# A minibinder against an anti-sigma factor antagonist

Let us begin with a tryptophan. It sat on a helix of our target, an anti-sigma factor antagonist from Catellatospora, in a site that mixed hydrophobic and charged side chains.

The target sequence: MGLTHTMTVRGDACVVRILGDVDMSTSEDVHRWLRTAVDSAQCRDVEVDLAQTAFLDSMGIRGLVRAREYATGRGVAMRCVNVQPWVRRVFEIAGVAGYLDVQ

The starting minibinder, 94 residues long: SFDFDDLSEEEKIKEVASFILIDILYVIDLNANGKLDKKLFKKYVKPIIKVFKSKEELKLLKKELKKQYKIFKKKLGKNEKFEELYKFALKVIN

Structure prediction before any mutation:
Amino acid sequence: MGLTHTMTVRGDACVVRILGDVDMSTSEDVHRWLRTAVDSAQCRDVEVDLAQTAFLDSMGIRGLVRAREYATGRGVAMRCVNVQPWVRRVFEIAGVAGYLDVQ
Amino acid sequence: SFDFDDLSEEEKIKEVASFILIDILYVIDLNANGKLDKKLFKKYVKPIIKVFKSKEELKLLKKELKKQYKIFKKKLGKNEKFEELYKFALKVIN
């Protein structure tokens, strides 16, 4: 089963769940899914739920950073939630944990 | 829309060097029980190195990779697998 996603609305927040690992072949899809959520009229806050993502390589991180830049330009808050321990450590070493508002 | 091809040459080299080191961290995680798996390096790291084809770009990449390795190593702490894969990446660049 390849990479997929779900989006749900919980109050003012849109929760985008990424289901699977993000790499070079899938990072553009992740960026596009997040941009679609940011463009949604009911989403003032986008939560990127990474509970089901064990690996998110450099291209995946780039996809998240691009989505965060897009959200900022639209006045939409974006944060990463349920980040697995090693993925969190990689975000910290790479210096993007603060920018991605990792919870 | 922003993408990698819109970056200056200097920005591309810095980003690719960072990508190499980030993906080495993932290869280490995938081999948590000890032995390095060159198949995972070939899957996640080698394609990033191959973004550049000219000898001049590869020279600049090697220089930038060494600079960033010091920064990552300081944050990560001593790690023999990280150092081994970093050295292997340098050999692939040559």

Every structure here was predicted, and every effect came from comparing modelled interfaces, not from measurement.

## Around the target's Ser58 and Trp86

The first mutant changed the binder's Phe4 to Leu, in a loop, and Phe19 to Ser, in helix 1. Phe4 had grazed the target's Arg62, while Phe19 had rested on its Ser58, Met59 and Arg62. The modelled interface improved, and this became the running best. Leu4 settled against Arg62, while Ser19 only brushed Ser58. Less bulk may have eased crowding, but neither change could be credited alone.

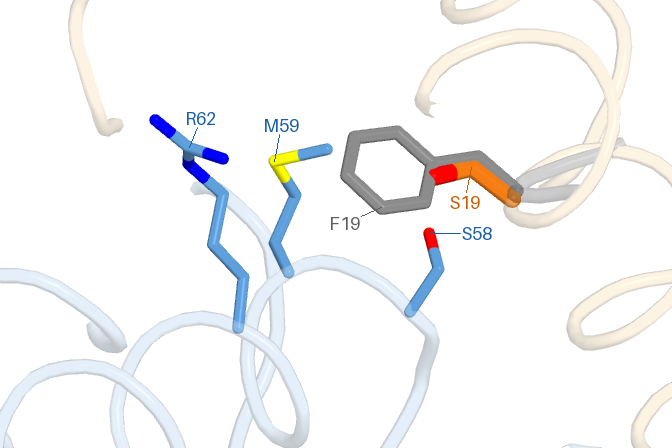
Phe19 to Ser, with the old side chain gray, the new one orange, and target Ser58, Met59 and Arg62 blue. These views use one predicted model apiece and draw its polar contacts as dashes; the text goes by what most predictions agree on, which may be fewer bonds.

Next came Asp23 to Asn in helix 1. The aspartate had hydrogen-bonded to the side chain and backbone of target Ser58, close to the like charge of target Asp57. The predicted effect was strongly negative. The binder could no longer be placed reliably, so perhaps the carboxylate's hydrogen bonds had outweighed any repulsion.

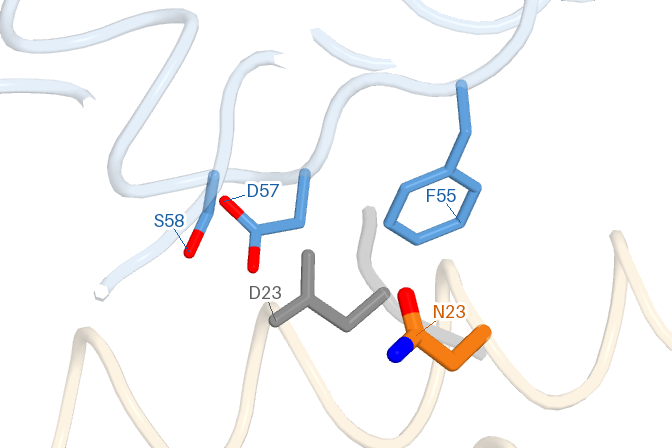
Asp23 to Asn, with target Phe55, Asp57 and Ser58.

Further along, Asp29 to Gly removed a side chain that had leaned on target Trp86. The predicted effect was positive, and the change was carried forward. Gly29 only skimmed the target's Phe55 and Trp86; possibly a charge had been unwelcome beside those rings.

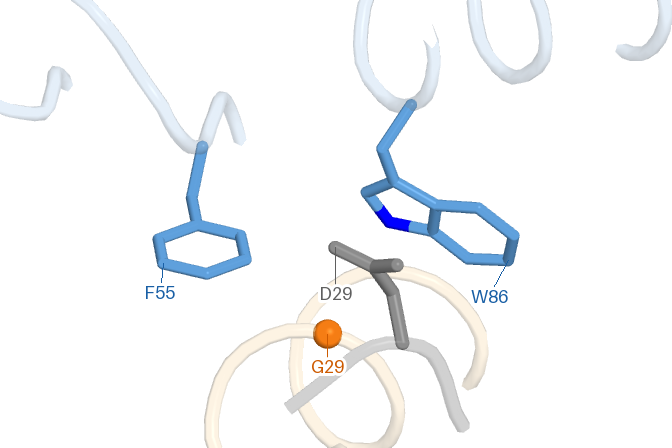
Asp29 to Gly, beside target Phe55 and Trp86.

## The target's Ile93 and Arg62

We then had Leu30 to Asn in helix 1 with Leu76 to Glu in helix 3. Leu30 had touched target Phe55; Leu76 had touched target Ile93, its backbone hydrogen-bonding to target Arg89. The modelled interface deteriorated sharply. Glu76 formed a salt bridge with Arg89 but left Ile93, and Asn30 hardly reached Phe55. Lost hydrophobic contact was the likely cost.

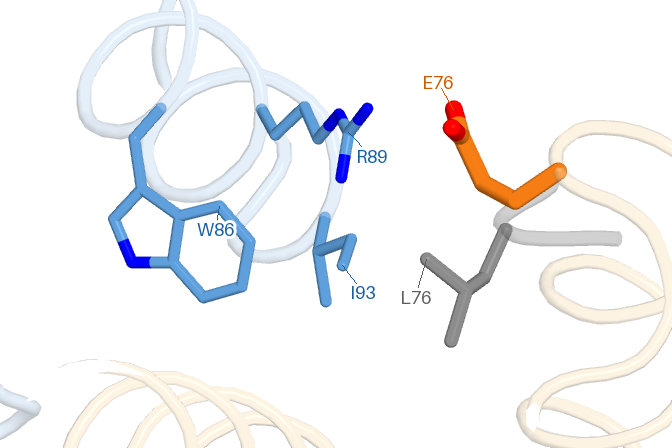
Leu76 to Glu, with target Trp86, Arg89 and Ile93.

Another mutant paired Ser19 to Leu with Ala32 to Asp. The serine had brushed target Ser58, and the loop alanine had lacked a steady partner. Here the predicted effect was negative. Leu19 pressed against Ser58, and Asp32 found no partner either. Position 19 may have preferred a small residue, though it was never changed alone.

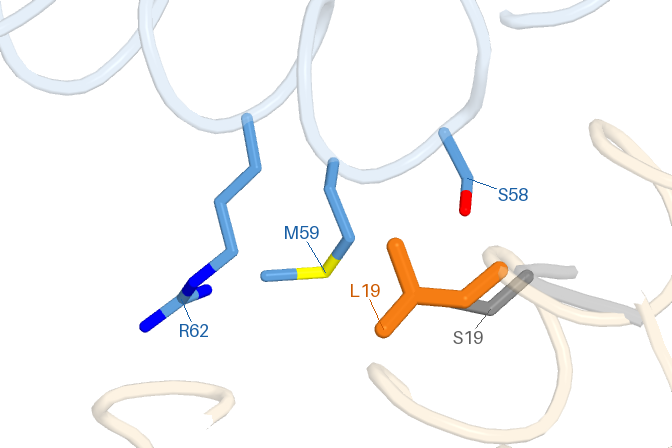
Ser19 to Leu, near target Ser58, Met59 and Arg62.

Leu76 to Asp, by itself, replaced the leucine lying against target Ile93. The modelled interface deteriorated badly. Asp76 made a salt bridge with target Arg89 but lost Ile93, and the binder's Lys75 lost its hydrogen bond there. Apparently an ion pair could not replace that fit.

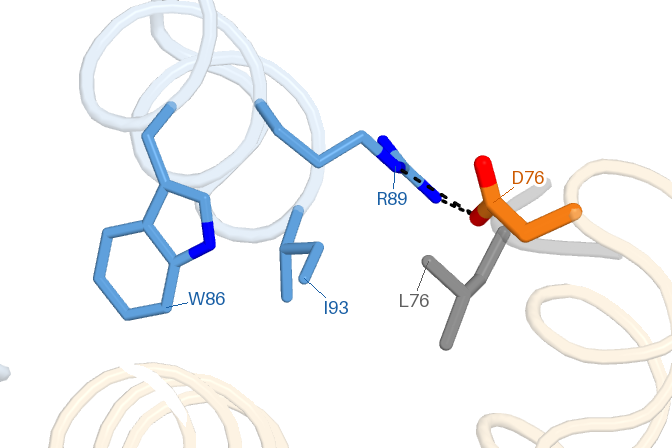
Leu76 to Asp, with target Trp86, Arg89 and Ile93.

Glu15 to Tyr in helix 1 came with Ile48 to Leu in helix 2. The glutamate had formed a salt bridge with target Arg62, and the isoleucine had grazed target Ser58. Together their predicted effect was negative. Tyr15 hydrogen-bonded to Arg62 and Leu48 still grazed Ser58, leaving the lost charge pair as the likelier cause.

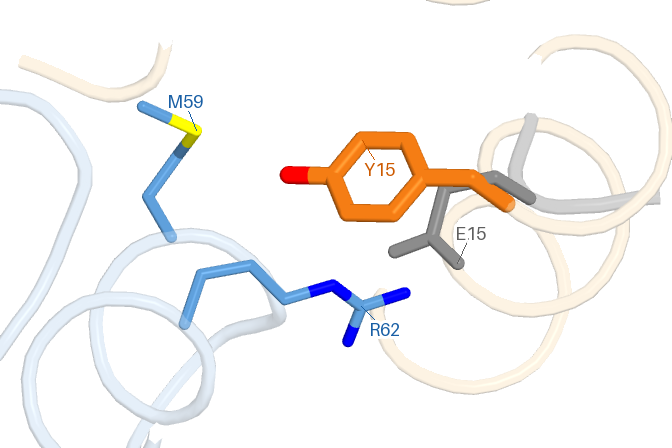
Glu15 to Tyr, beside target Met59 and Arg62.

What about Leu76 to Ile, an isomer of the residue touching target Ile93? The predicted effect was large and negative. Ile76 still reached Ile93, but its backbone bond to target Arg89 was gone. Hydrophobicity alone seemed insufficient; branching next to the backbone may have spoiled the fit.

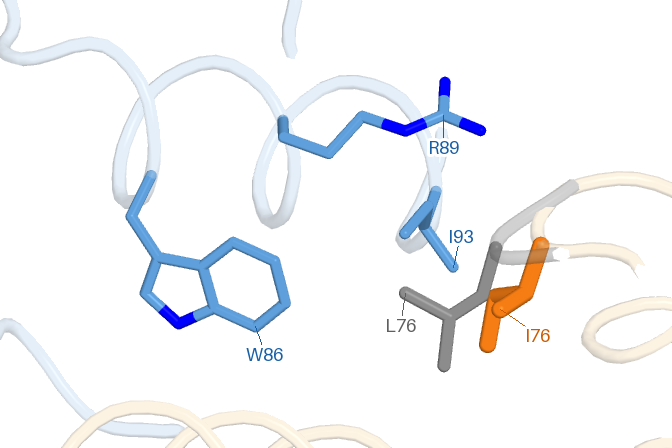
Leu76 to Ile, with target Trp86, Arg89 and Ile93.

Next door, Lys75 to Leu replaced a side chain that had lain along target Ile93 and hydrogen-bonded to its backbone. The modelled interface deteriorated. Leucine kept the packing but had no amino group to donate that bond, which probably explained the loss.

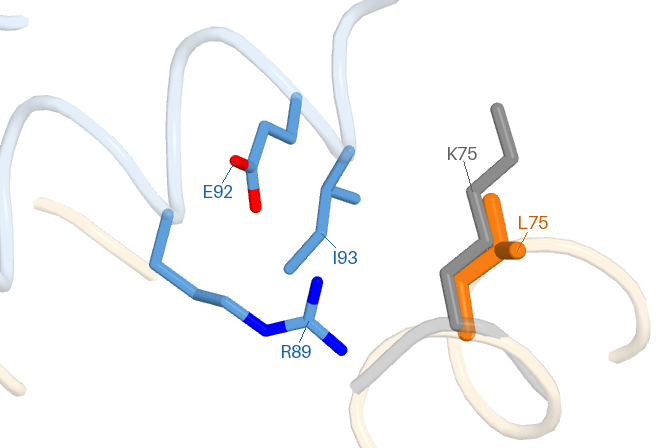
Lys75 to Leu, near target Arg89, Glu92 and Ile93.

Glu15 to Lys reversed the charge that had paired with target Arg62. Its predicted effect was negative. Two positive groups now sat close together, presumably trading attraction for repulsion.

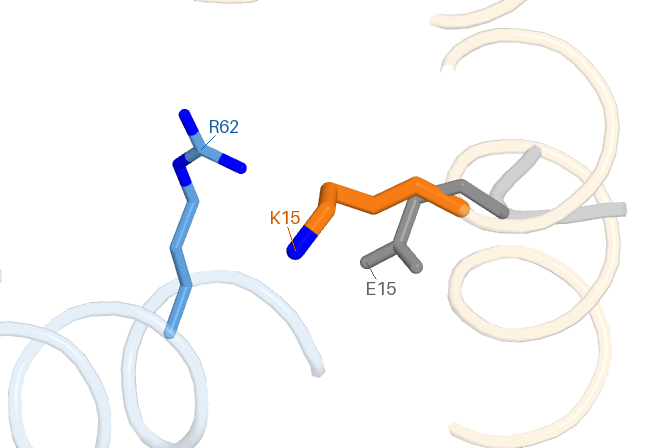
Glu15 to Lys, facing target Arg62.

## The target's methionines and neighbouring surfaces

In helix 2, Pro47 to Phe changed a residue with no lasting target contact. The modelled interface improved greatly, giving a new running best. The ring lay against the target's Met24 and Met59, while the binder's Leu25 gained contacts with target Trp86 and Val90. Flexible methionines accommodate aromatic rings well, which probably helped, as removing a helical proline may have.

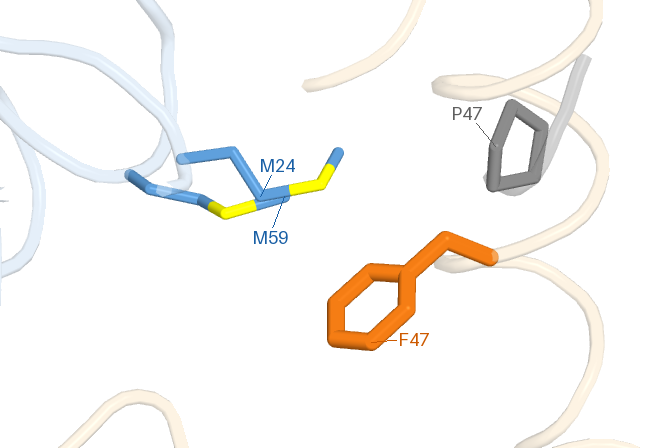
Pro47 to Phe, with target Met24 and Met59.

On that background came Glu15 to Asp and Leu25 to Val, both in helix 1. Glu15 had paired with target Arg62; Leu25 had nestled among target Trp86, Val90 and Ile93. The predicted effect was strongly negative. Asp15 kept the salt bridge, but Val25 lost Val90 and a backbone bond to Trp86. Valine may have been too short, though either change could have contributed.

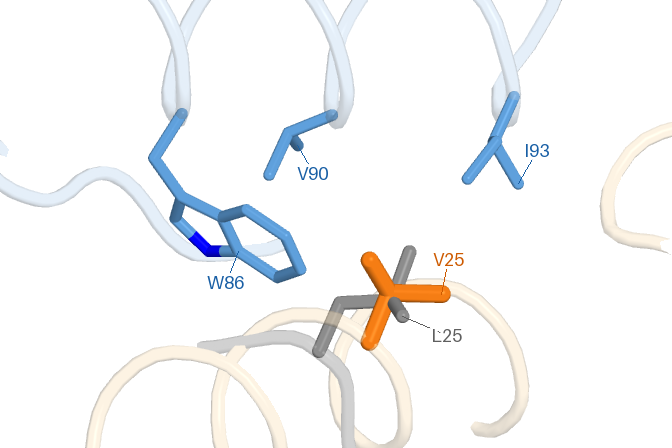
Leu25 to Val, among target Trp86, Val90 and Ile93.

Leu4 to Met and Leu30 to Phe altered residues resting on target Arg62 and Phe55, respectively. The modelled interface deteriorated. Phe30 kept its partner, but Met4 scarcely reached Arg62, and the binder's Phe47 lost target Met59. Either loss might have mattered.

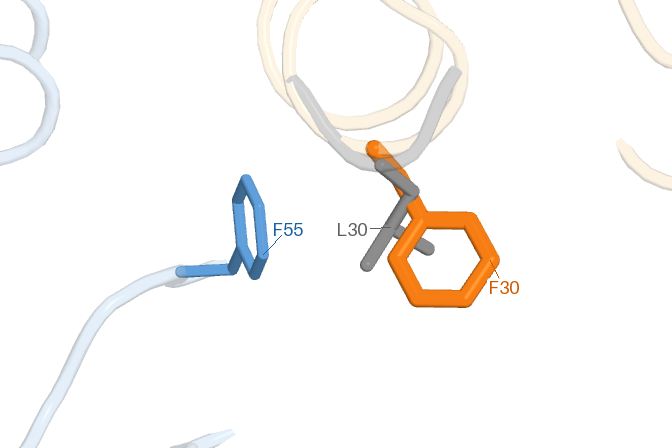
Leu30 to Phe, beside target Phe55.

Leu25 to Trp enlarged the side chain among target Trp86, Val90 and Ile93. This time the modelled interface deteriorated markedly. Trp25 kept those partners and added target Arg89, but the binder's Phe72 lost target Ala94, and its Lys75 lost Ile93. The big ring may have pushed helix 3 away.

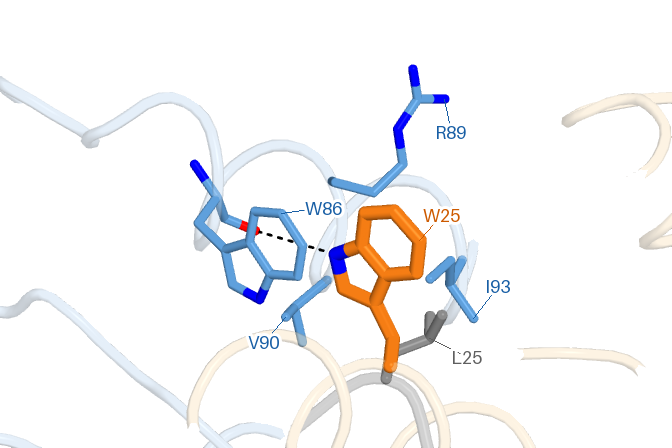
Leu25 to Trp, with target Trp86, Arg89, Val90 and Ile93.

Asp3 to Tyr in the opening loop accompanied Ile22 to Lys in helix 1. Asp3 had skimmed target Arg62 and Arg66; Ile22 had fitted against target Ser58, Ile61 and Ala94. The predicted effect was severely negative. No dependable binding arrangement emerged. Burying a charge at position 22 was a plausible cause, though not an isolated one.

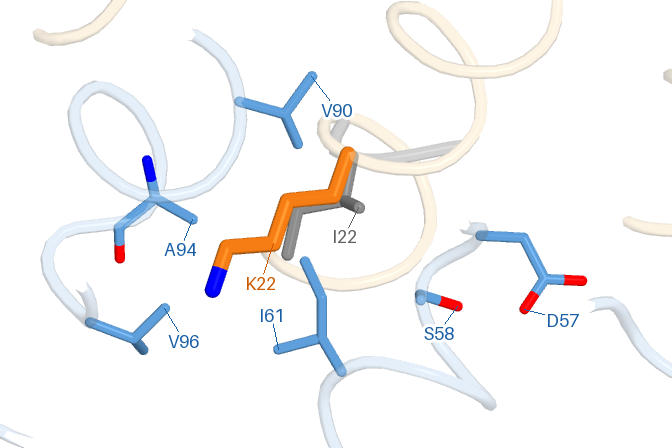
Ile22 to Lys, laid onto the earlier design's pose, near target Ser58, Ile61 and Ala94.

Tyr44 to Phe, in helix 2, removed the hydroxyl from a residue that had touched target Met24 and hydrogen-bonded to target Asp57. The modelled interface deteriorated. Phe44 retained only Met24, and the binder's Phe47 lost target Met59, suggesting that the hydroxyl had helped position this helix.

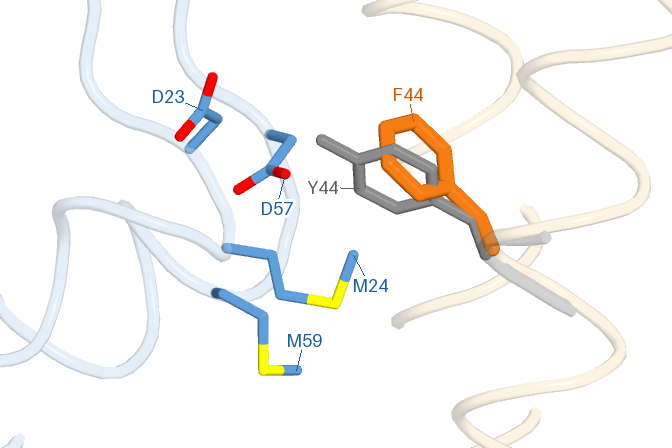
Tyr44 to Phe, with target Met24, Asp57 and Met59.

## The whole interface

The best design overall carried Phe4 to Leu, Phe19 to Ser, Asp29 to Gly and Pro47 to Phe. Its interface was confidently modelled and greatly improved over the start.

Its sequence: SFDLDDLSEEEKIKEVASSILIDILYVIGLNANGKLDKKLFKKYVKFIIKVFKSKEELKLLKKELKKQYKIFKKKLGKNEKFEELYKFALKVIN

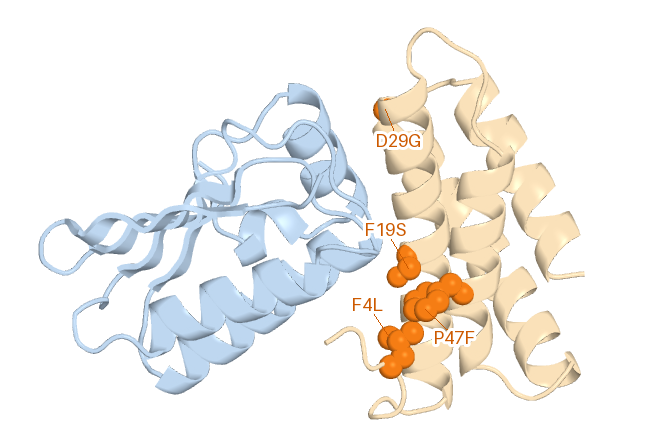
The final complex, target pale blue and binder pale orange, with side chains that differ from the start as orange spheres.

So what did the predictions favor in a binder? They favored well-fitted hydrophobic side chains: Leu25 among target Trp86, Val90 and Ile93, Leu76 against Ile93, Phe47 on the target's methionines, and probably Ile22 against its Ile61 and Ala94. Around these they favored specific polar pairs, binder first: Asp23 with Ser58, Glu15 with Arg62, Tyr44 with Asp57, and Lys75 with the Ile93 backbone. Glycine was preferred to aspartate at position 29, and perhaps a small residue at 19. The things to avoid were breaking those pairs, putting charges at the hydrophobic positions, overfilling position 25, and even reshaping Leu76 to isoleucine.